# Side-chain swaps in a nanobody against the putative esterase DR_2406

The target is the putative esterase DR_2406, or possibly one domain of it: MTLHPDLALPSPEDFEQLSPEALAARMNGPEGQGLPGTLGARLGIRYVSMARERVVATMPVEGNRQPAGRLHGGATLALAEELASVGSWLNLDPQRQVAVGVDLNGTHVRGVSEGHVTAEARLSYRGRSLMVWEIEMKDEKGRTTSLCRCTCNVISMGA

The starting binder is a nanobody (VHH): EVQLLESGGGEVQPGGSLRLSCAASGFTFSDSVMSWYRQAPGKQREWVSTILPFGITDYAESVKGRFTISRDNAKNTLYLQMSSLRAEDTAVYYCAKLKPPSGTRVTLSDYYWGQGTLVTVKP

Computed backbone of the complex, before any changes:
Amino acid sequence: MTLHPDLALPSPEDFEQLSPEALAARMNGPEGQGLPGTLGARLGIRYVSMARERVVATMPVEGNRQPAGRLHGGATLALAEELASVGSWLNLDPQRQVAVGVDLNGTHVRGVSEGHVTAEARLSYRGRSLMVWEIEMKDEKGRTTSLCRCTCNVISMGA
Amino acid sequence: EVQLLESGGGEVQPGGSLRLSCAASGFTFSDSVMSWYRQAPGKQREWVSTILPFGITDYAESVKGRFTISRDNAKNTLYLQMSSLRAEDTAVYYCAKLKPPSGTRVTLSDYYWGQGTLVTVKP
Repeated sequence: MTLHPDLALPSPEDFEQLSPEALAARMNGPEGQGLPGTLGARLGIRYVSMARERVVATMPVEGNRQPAGRLHGGATLALAEELASVGSWLNLDPQRQVAVGVDLNGTHVRGVSEGHVTAEARLSYRGRSLMVWEIEMKDEKGRTTSLCRCTCNVISMGA
Repeated sequence: EVQLLESGGGEVQPGGSLRLSCAASGFTFSDSVMSWYRQAPGKQREWVSTILPFGITDYAESVKGRFTISRDNAKNTLYLQMSSLRAEDTAVYYCAKLKPPSGTRVTLSDYYWGQGTLVTVKP
């Protein structure tokens, strides 16, 4: 499994020296373009904060609408899986381990018709082979729009 | 002009407590992510804690459970409540705000910094 050539995961020194906001800004690129050719870039995901136990990002409604004009529930699930995957990688040695999503679910409790959603992913369980993330999506008024869970499997790439 | 002014540092015995403050001006404080950093003598500046808008907080592992970051948006003031202080917490503490992104890399030079306030935990 090969990571995106433009992806630069934080080193242990970066985690000690830089704030979660600074680490997130590196993921977005200088113009906010994300990583070319990825689904996250197509969805317009922008990272706000990146820490080992919590990742925060936004995603616009525009460009991600379902046919009736509201934010697509599937785009919301893609955002949840993106954050869980990135969050899991922050906890691994990328030369020795990878994380892959193996379960994703969500309950959409409020529609969003304009602006952005903000996703907060929190690490709820970490074991030897699994990490479980819980992701809450909020609209611009801070109201919960979706509640999601994503389980990532940790795979060793050999010794 | 962004201005950050720390206060509240001083000498304290091991196990003691201090509350640091940072008065902020020159930007919309309530919309901003704010951080505390520290720099011990002879060492590089290291991240301590961050608070996002709406009160979401993060902490460096070395201070988790002992330090509490908070903000008062009405007073444009950032706080750091430090408790159970240890000798290794001795440092100059800085209030920090990340500048708007404009380059391909983000480093410590991309922050607005206050002048710092010294915290000394006696051996």

Numbering runs sequentially along each chain and follows no antibody scheme. The site combines a stretch of helix and loop, target Phe15 to Pro30, with a strand surface that includes target Ser49, Arg54 and Val56. The nanobody's CDR1, CDR3 and framework meet the first region, while CDR2 reaches from target Pro20 across the strands. All structures and binding effects described here are computed, and none has been checked by experiment.

## Round 1: Val33Ser

Val33Ser, in CDR1, is predicted to be helpful. Valine rests against target Glu21, whereas serine forms a hydrogen bond with it, and a hydroxyl plausibly suits that carboxylate better than a branched hydrocarbon does. This variant becomes the current lead.

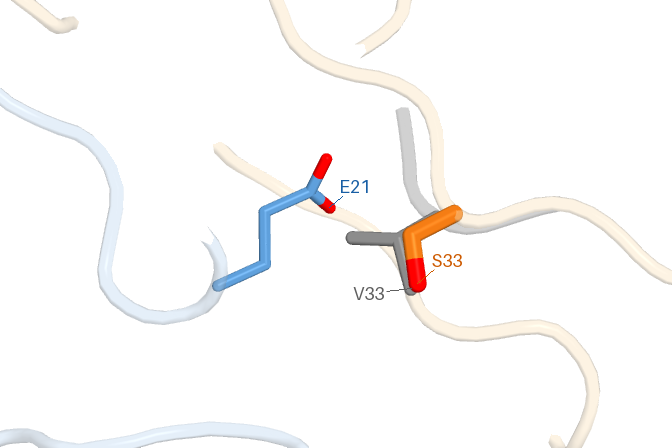
Val33Ser beside target Glu21, with the old side chain in gray, the new one in orange and the target in blue. The close-ups each come from a single predicted structure, whose polar contacts are dashed; the text counts only contacts that most of the models share.

## Round 2: Ile56Leu + Ser102Phe

With Ile56Leu + Ser102Phe, the modelled interface deteriorates. In CDR2, leucine keeps isoleucine's contacts with target Arg54 and Val56 and adds Glu120, while CDR3 position 102 only grazes target Pro30 with either side chain. The contacts do not explain the decline, and neither swap is kept.

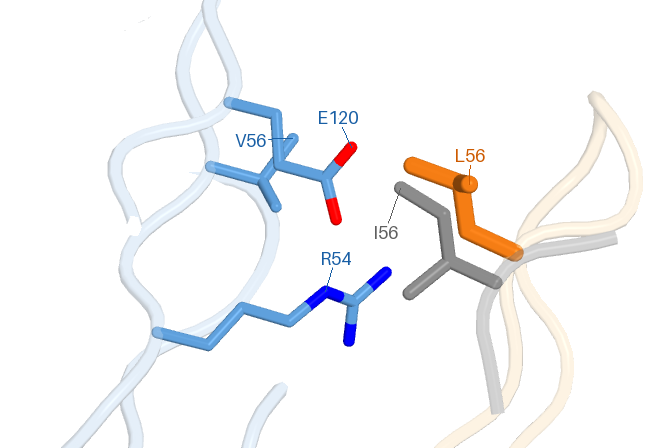
Ile56Leu with target Arg54, Val56 and Glu120.

## Round 3: Asp58Phe + Pro101Ile

Predicted affinity rises sharply with Asp58Phe + Pro101Ile. CDR2 position 58 gives up a salt bridge to target Arg54 and a hydrogen bond to Ser49, but the new ring lies against both, keeps the Pro20 contact and reaches Ala51. In CDR3, isoleucine settles onto target Ala25 and Pro30, which proline hardly reaches. Broader nonpolar contact probably outweighs the lost polar bonds, although this round cannot divide the credit. Both swaps join the current lead.

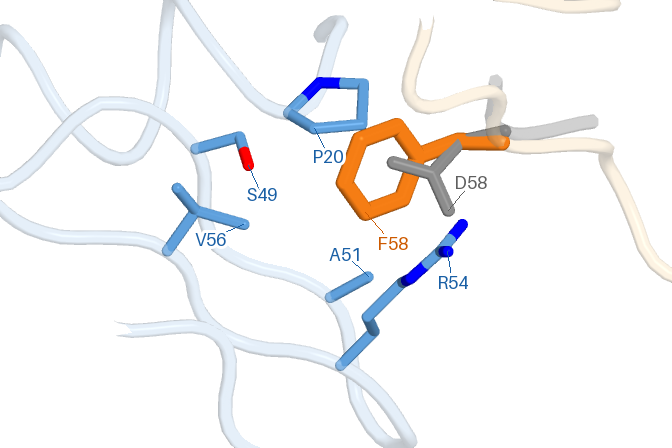
Asp58Phe among target Pro20, Ser49, Ala51, Arg54 and Val56.

## Round 4: Arg105Ser + Tyr111Leu

The predicted effect of Arg105Ser + Tyr111Leu, both in CDR3, is negative. Arg105 only brushes target Arg26, whereas Tyr111 touches target Ser19 and hydrogen-bonds to its side chain and backbone. Neither replacement holds a stable contact. Losing the tyrosine's bonds is the likelier cause, and the pair is dropped.

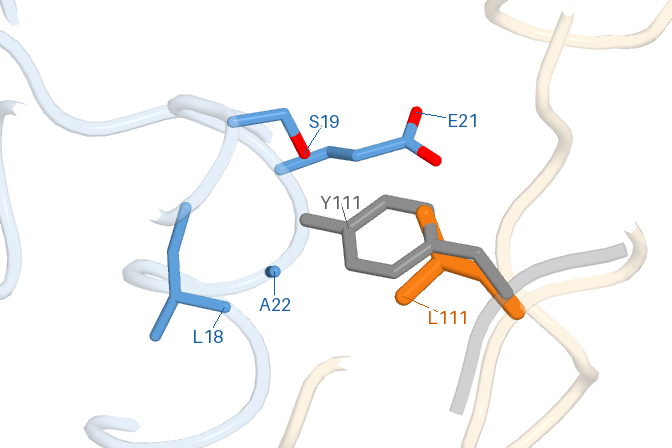
Tyr111Leu near target Leu18, Ser19, Glu21 and Ala22.

## Round 5: Ser35His + Ile56Asp

Ser35His + Ile56Asp is predicted to be very harmful. In the current lead, Ser35 of CDR1 hydrogen-bonds to target Glu21, and binder Ile56 lies against target Arg54 and Glu120. The variant has no reliable modelled placement and is discarded. Histidine may crowd its position, or aspartate may be repelled by Glu120.

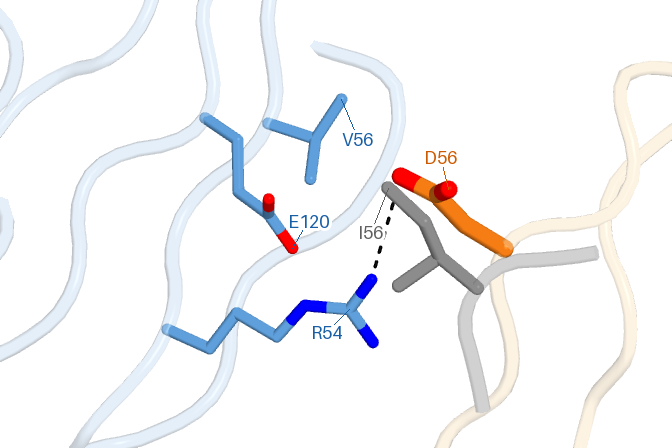
Ile56Asp with target Arg54, Val56 and Glu120.

## Round 6: Leu52Asn

The Leu52Asn variant is predicted to bind far more weakly. This CDR2 leucine covers target Val48, Ser49 and Val56, and with asparagine the nanobody cannot be placed with confidence. A polar amide presumably makes a poor cover for the valines, so leucine stays.

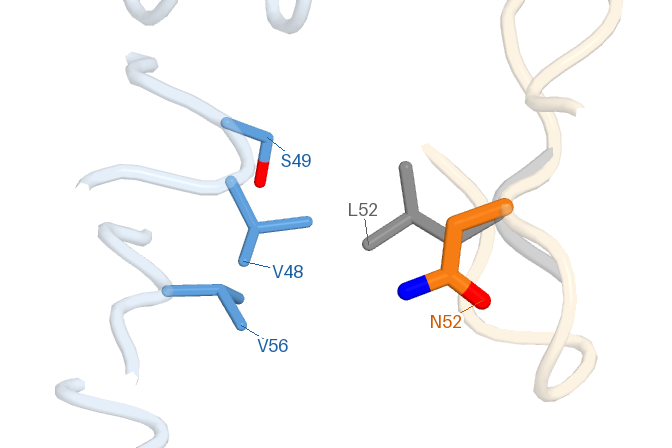
Leu52Asn laid onto the earlier design's pose, beside target Val48, Ser49 and Val56.

## Round 7: Leu98Lys + Leu108Asn

Predicted affinity falls steeply with the CDR3 pair Leu98Lys + Leu108Asn. Leu98 sits against target Glu21 and Ala22, while Leu108 merely skims target Gln17 and Leu18. No dependable complex emerges, so there is no evidence that lysine pairs with Glu21. Burying its charge may be costly, but the swaps are not separated, and both are rejected.

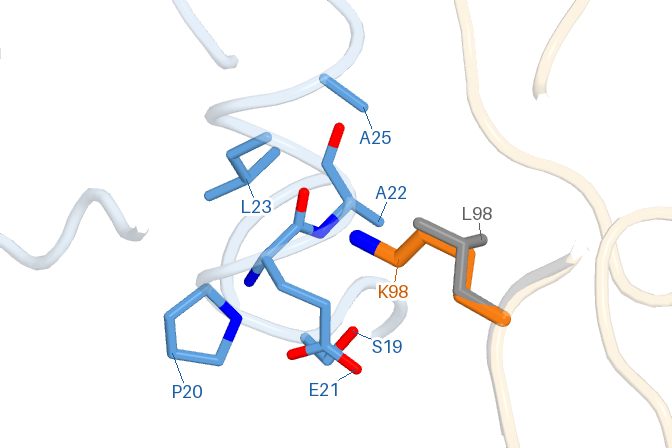
Leu98Lys superimposed on the earlier design's pose, with target Ser19 to Leu23 and Ala25.

## Round 8: Ile101Pro

Restoring the starting residue through Ile101Pro is predicted to be harmful. Close contact with target Ala25 and Pro30 dwindles to a light touch. This single swap shows that isoleucine contributes in its own right, probably through its longer nonpolar reach, and the current lead retains it.

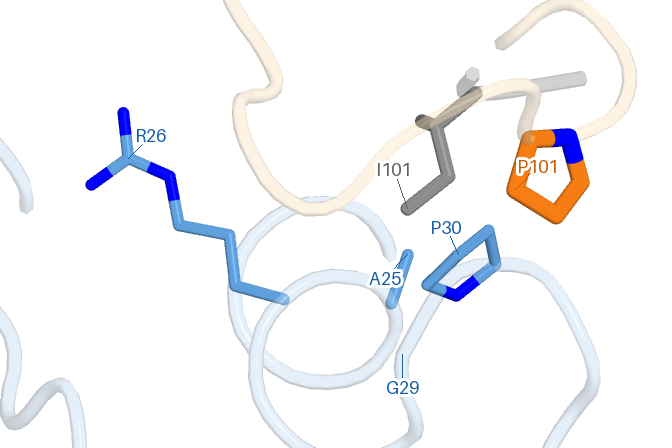
Ile101Pro facing target Ala25, Arg26, Gly29 and Pro30.

## Round 9: Ser33Val + Gly103Ala

The modelled interface deteriorates severely with Ser33Val + Gly103Ala. Before and after, binder position 33 lies against target Glu21 and CDR3 position 103 scarcely meets target Pro30, so the contacts offer little explanation. The result agrees with the preference for serine in round 1, although alanine could also restrict the loop. Neither swap is adopted.

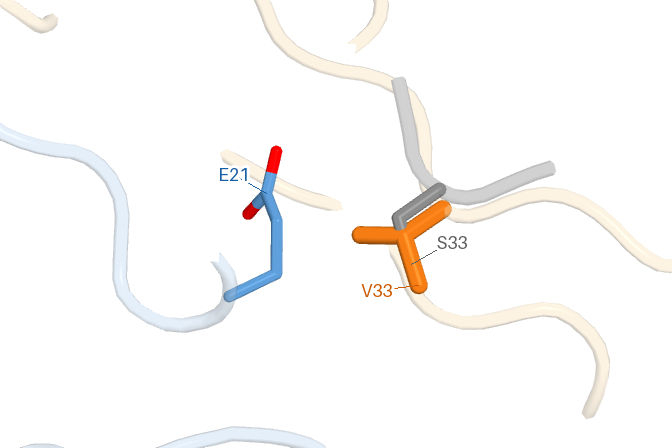
Ser33Val next to target Glu21.

## Round 10: Phe58Tyr + Thr107Ser

With Phe58Tyr + Thr107Ser, the nanobody is predicted to bind more tightly. Tyrosine preserves the ring's contacts with target Pro20, Ser49, Ala51 and Arg54 and adds a hydrogen bond to Ser49. CDR3 position 107 stays at the fringe of target Leu18. The new bond is a plausible source of the gain, which comes despite losses elsewhere, including binder Thr57's backbone bond to target Arg54. Both swaps enter the current lead.

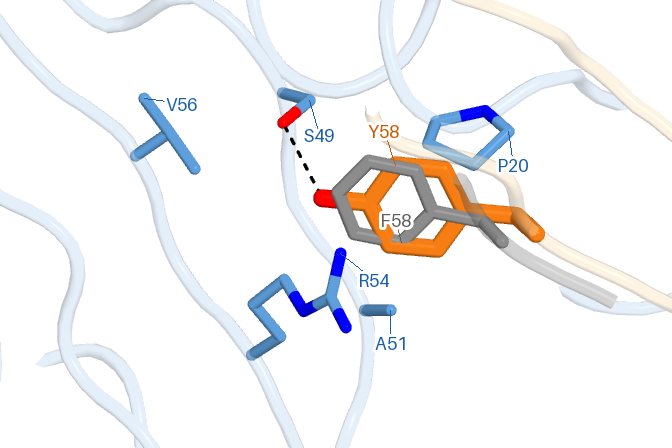
Phe58Tyr among target Pro20, Ser49, Ala51, Arg54 and Val56.

## Round 11: Thr50Lys

Thr50Lys has a strongly negative predicted effect. The compact CDR2 threonine rests on target Pro20, and the lysine variant finds no convincing placement. A long, charged side chain probably does not fit here, and threonine is kept.

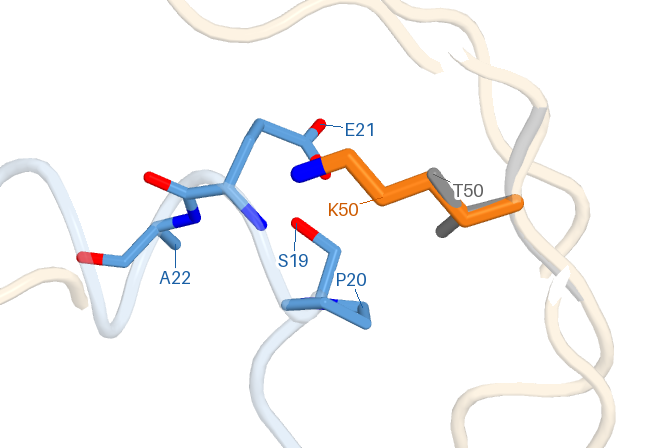
Thr50Lys overlaid on the earlier design's pose, with target Ser19, Pro20, Glu21 and Ala22.

## Round 12: Tyr58Leu

Predicted affinity falls a long way with Tyr58Leu. Leucine still touches target Pro20 and Arg54, but loses Ala51 and Ser49, hydrogen bond included. Hydrophobicity alone appears insufficient without the span of a ring, so the current lead stands.

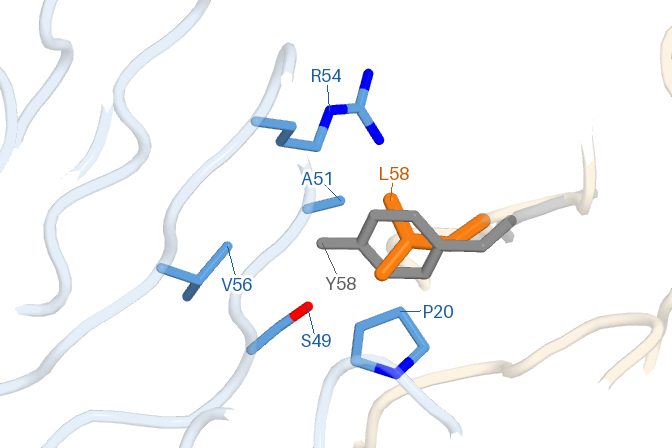
Tyr58Leu with target Pro20, Ser49, Ala51, Arg54 and Val56.

## Round 13: Leu52Ser + Tyr58Leu

Leu52Ser + Tyr58Leu is predicted to be highly harmful. Both original residues contact target Ser49, and without them the binding geometry becomes uncertain. Since Tyr58Leu alone retains a defined placement, serine seems to do further damage, as a polar residue at position 52 does in round 6. The pair is set aside.

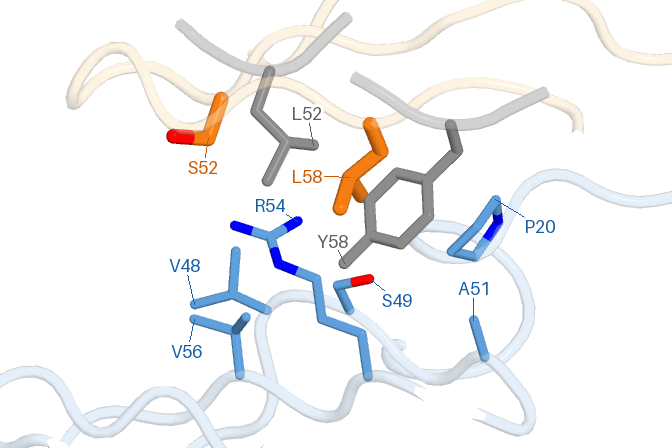
Leu52Ser + Tyr58Leu beside target Pro20, Val48, Ser49, Ala51, Arg54 and Val56.

## Round 14: Tyr58Leu + Ile101Pro

The Tyr58Leu + Ile101Pro variant is predicted to bind much more weakly. Leucine again reaches only target Pro20 and Arg54, while proline keeps target Pro30 but loses Ala25 and Gly29. Each swap is unfavorable alone, apparently because it covers less surface, and neither is carried forward.

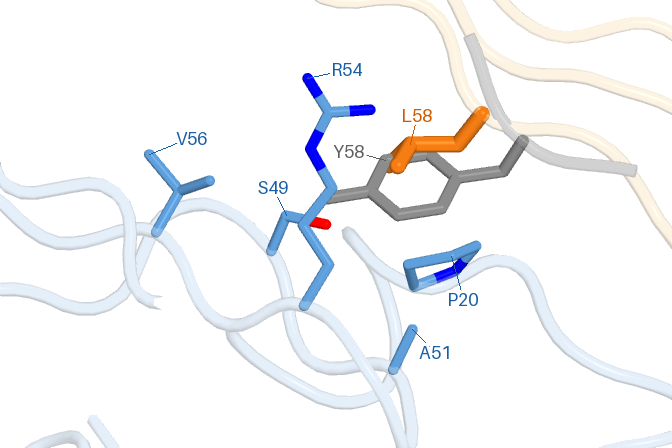
Tyr58Leu facing target Pro20, Ser49, Ala51, Arg54 and Val56.

## Round 15: Thr50Gln

With Thr50Gln, the modelled interface deteriorates greatly. Glutamine keeps threonine's contact with target Pro20 and adds hydrogen bonds to Ser19 and Glu21. However, binder Tyr111 loses its packing against target Ser19 and its bond to that residue's backbone. As with lysine, a longer side chain may disturb a close fit, and the swap is rejected.

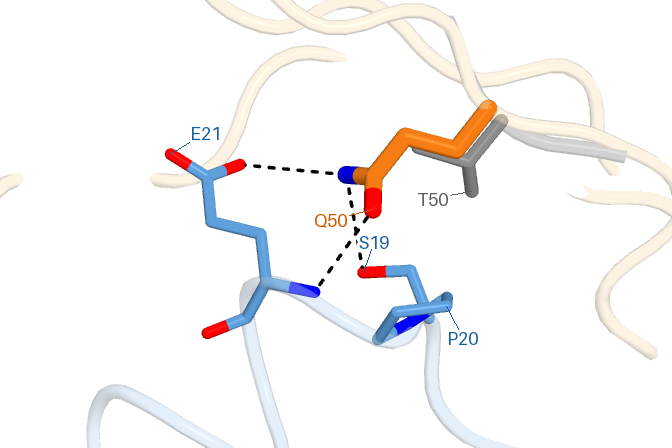
Thr50Gln near target Ser19, Pro20 and Glu21.

## The resulting design

The best design of the series is that of round 10, which carries Val33Ser + Asp58Tyr + Pro101Ile + Thr107Ser. Its interface is modelled with confidence, and it is predicted to bind far more tightly than the start.

Its sequence is: EVQLLESGGGEVQPGGSLRLSCAASGFTFSDSSMSWYRQAPGKQREWVSTILPFGITYYAESVKGRFTISRDNAKNTLYLQMSSLRAEDTAVYYCAKLKPISGTRVSLSDYYWGQGTLVTVKP

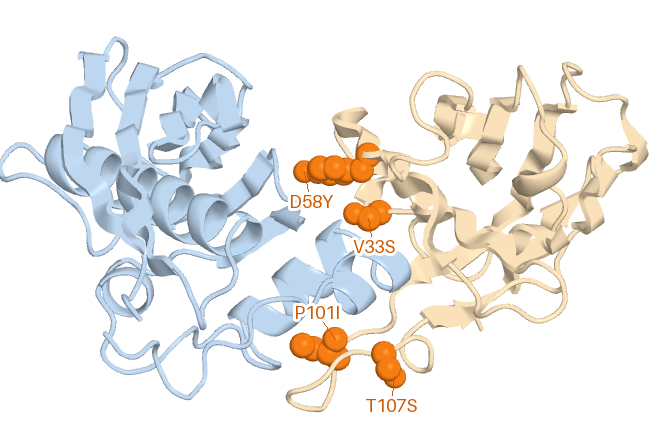
The whole final complex, with the target in pale blue, the binder in pale orange and the side chains that differ from the start as orange spheres.

## What this target wants from a binder

Over the target's strands, the predictions favor an aromatic ring at binder position 58, most likely tyrosine, spanning target Pro20, Ser49, Ala51 and Arg54. Nonpolar Leu52 and Ile56 accompany it in CDR2.

Along the helix and loops, they favor a small hydroxyl side chain at binder position 33 beside target Glu21, compact threonine at 50 against target Pro20, and isoleucine at 101 over target Ala25 and Pro30. Binder Leu98 and the hydrogen-bonding Tyr111 also seem worth keeping, although that evidence comes from paired swaps. Framework Tyr37 and Trp47 bond to the target's backbone but are never varied.

The predictions disfavor polar residues at binder position 52, long side chains at 50, leucine at 58 and proline at 101, and, less certainly, charge at 56 or 98. Extra hydrogen bonds are not expected to help when they come at the cost of a neighbor's good fit.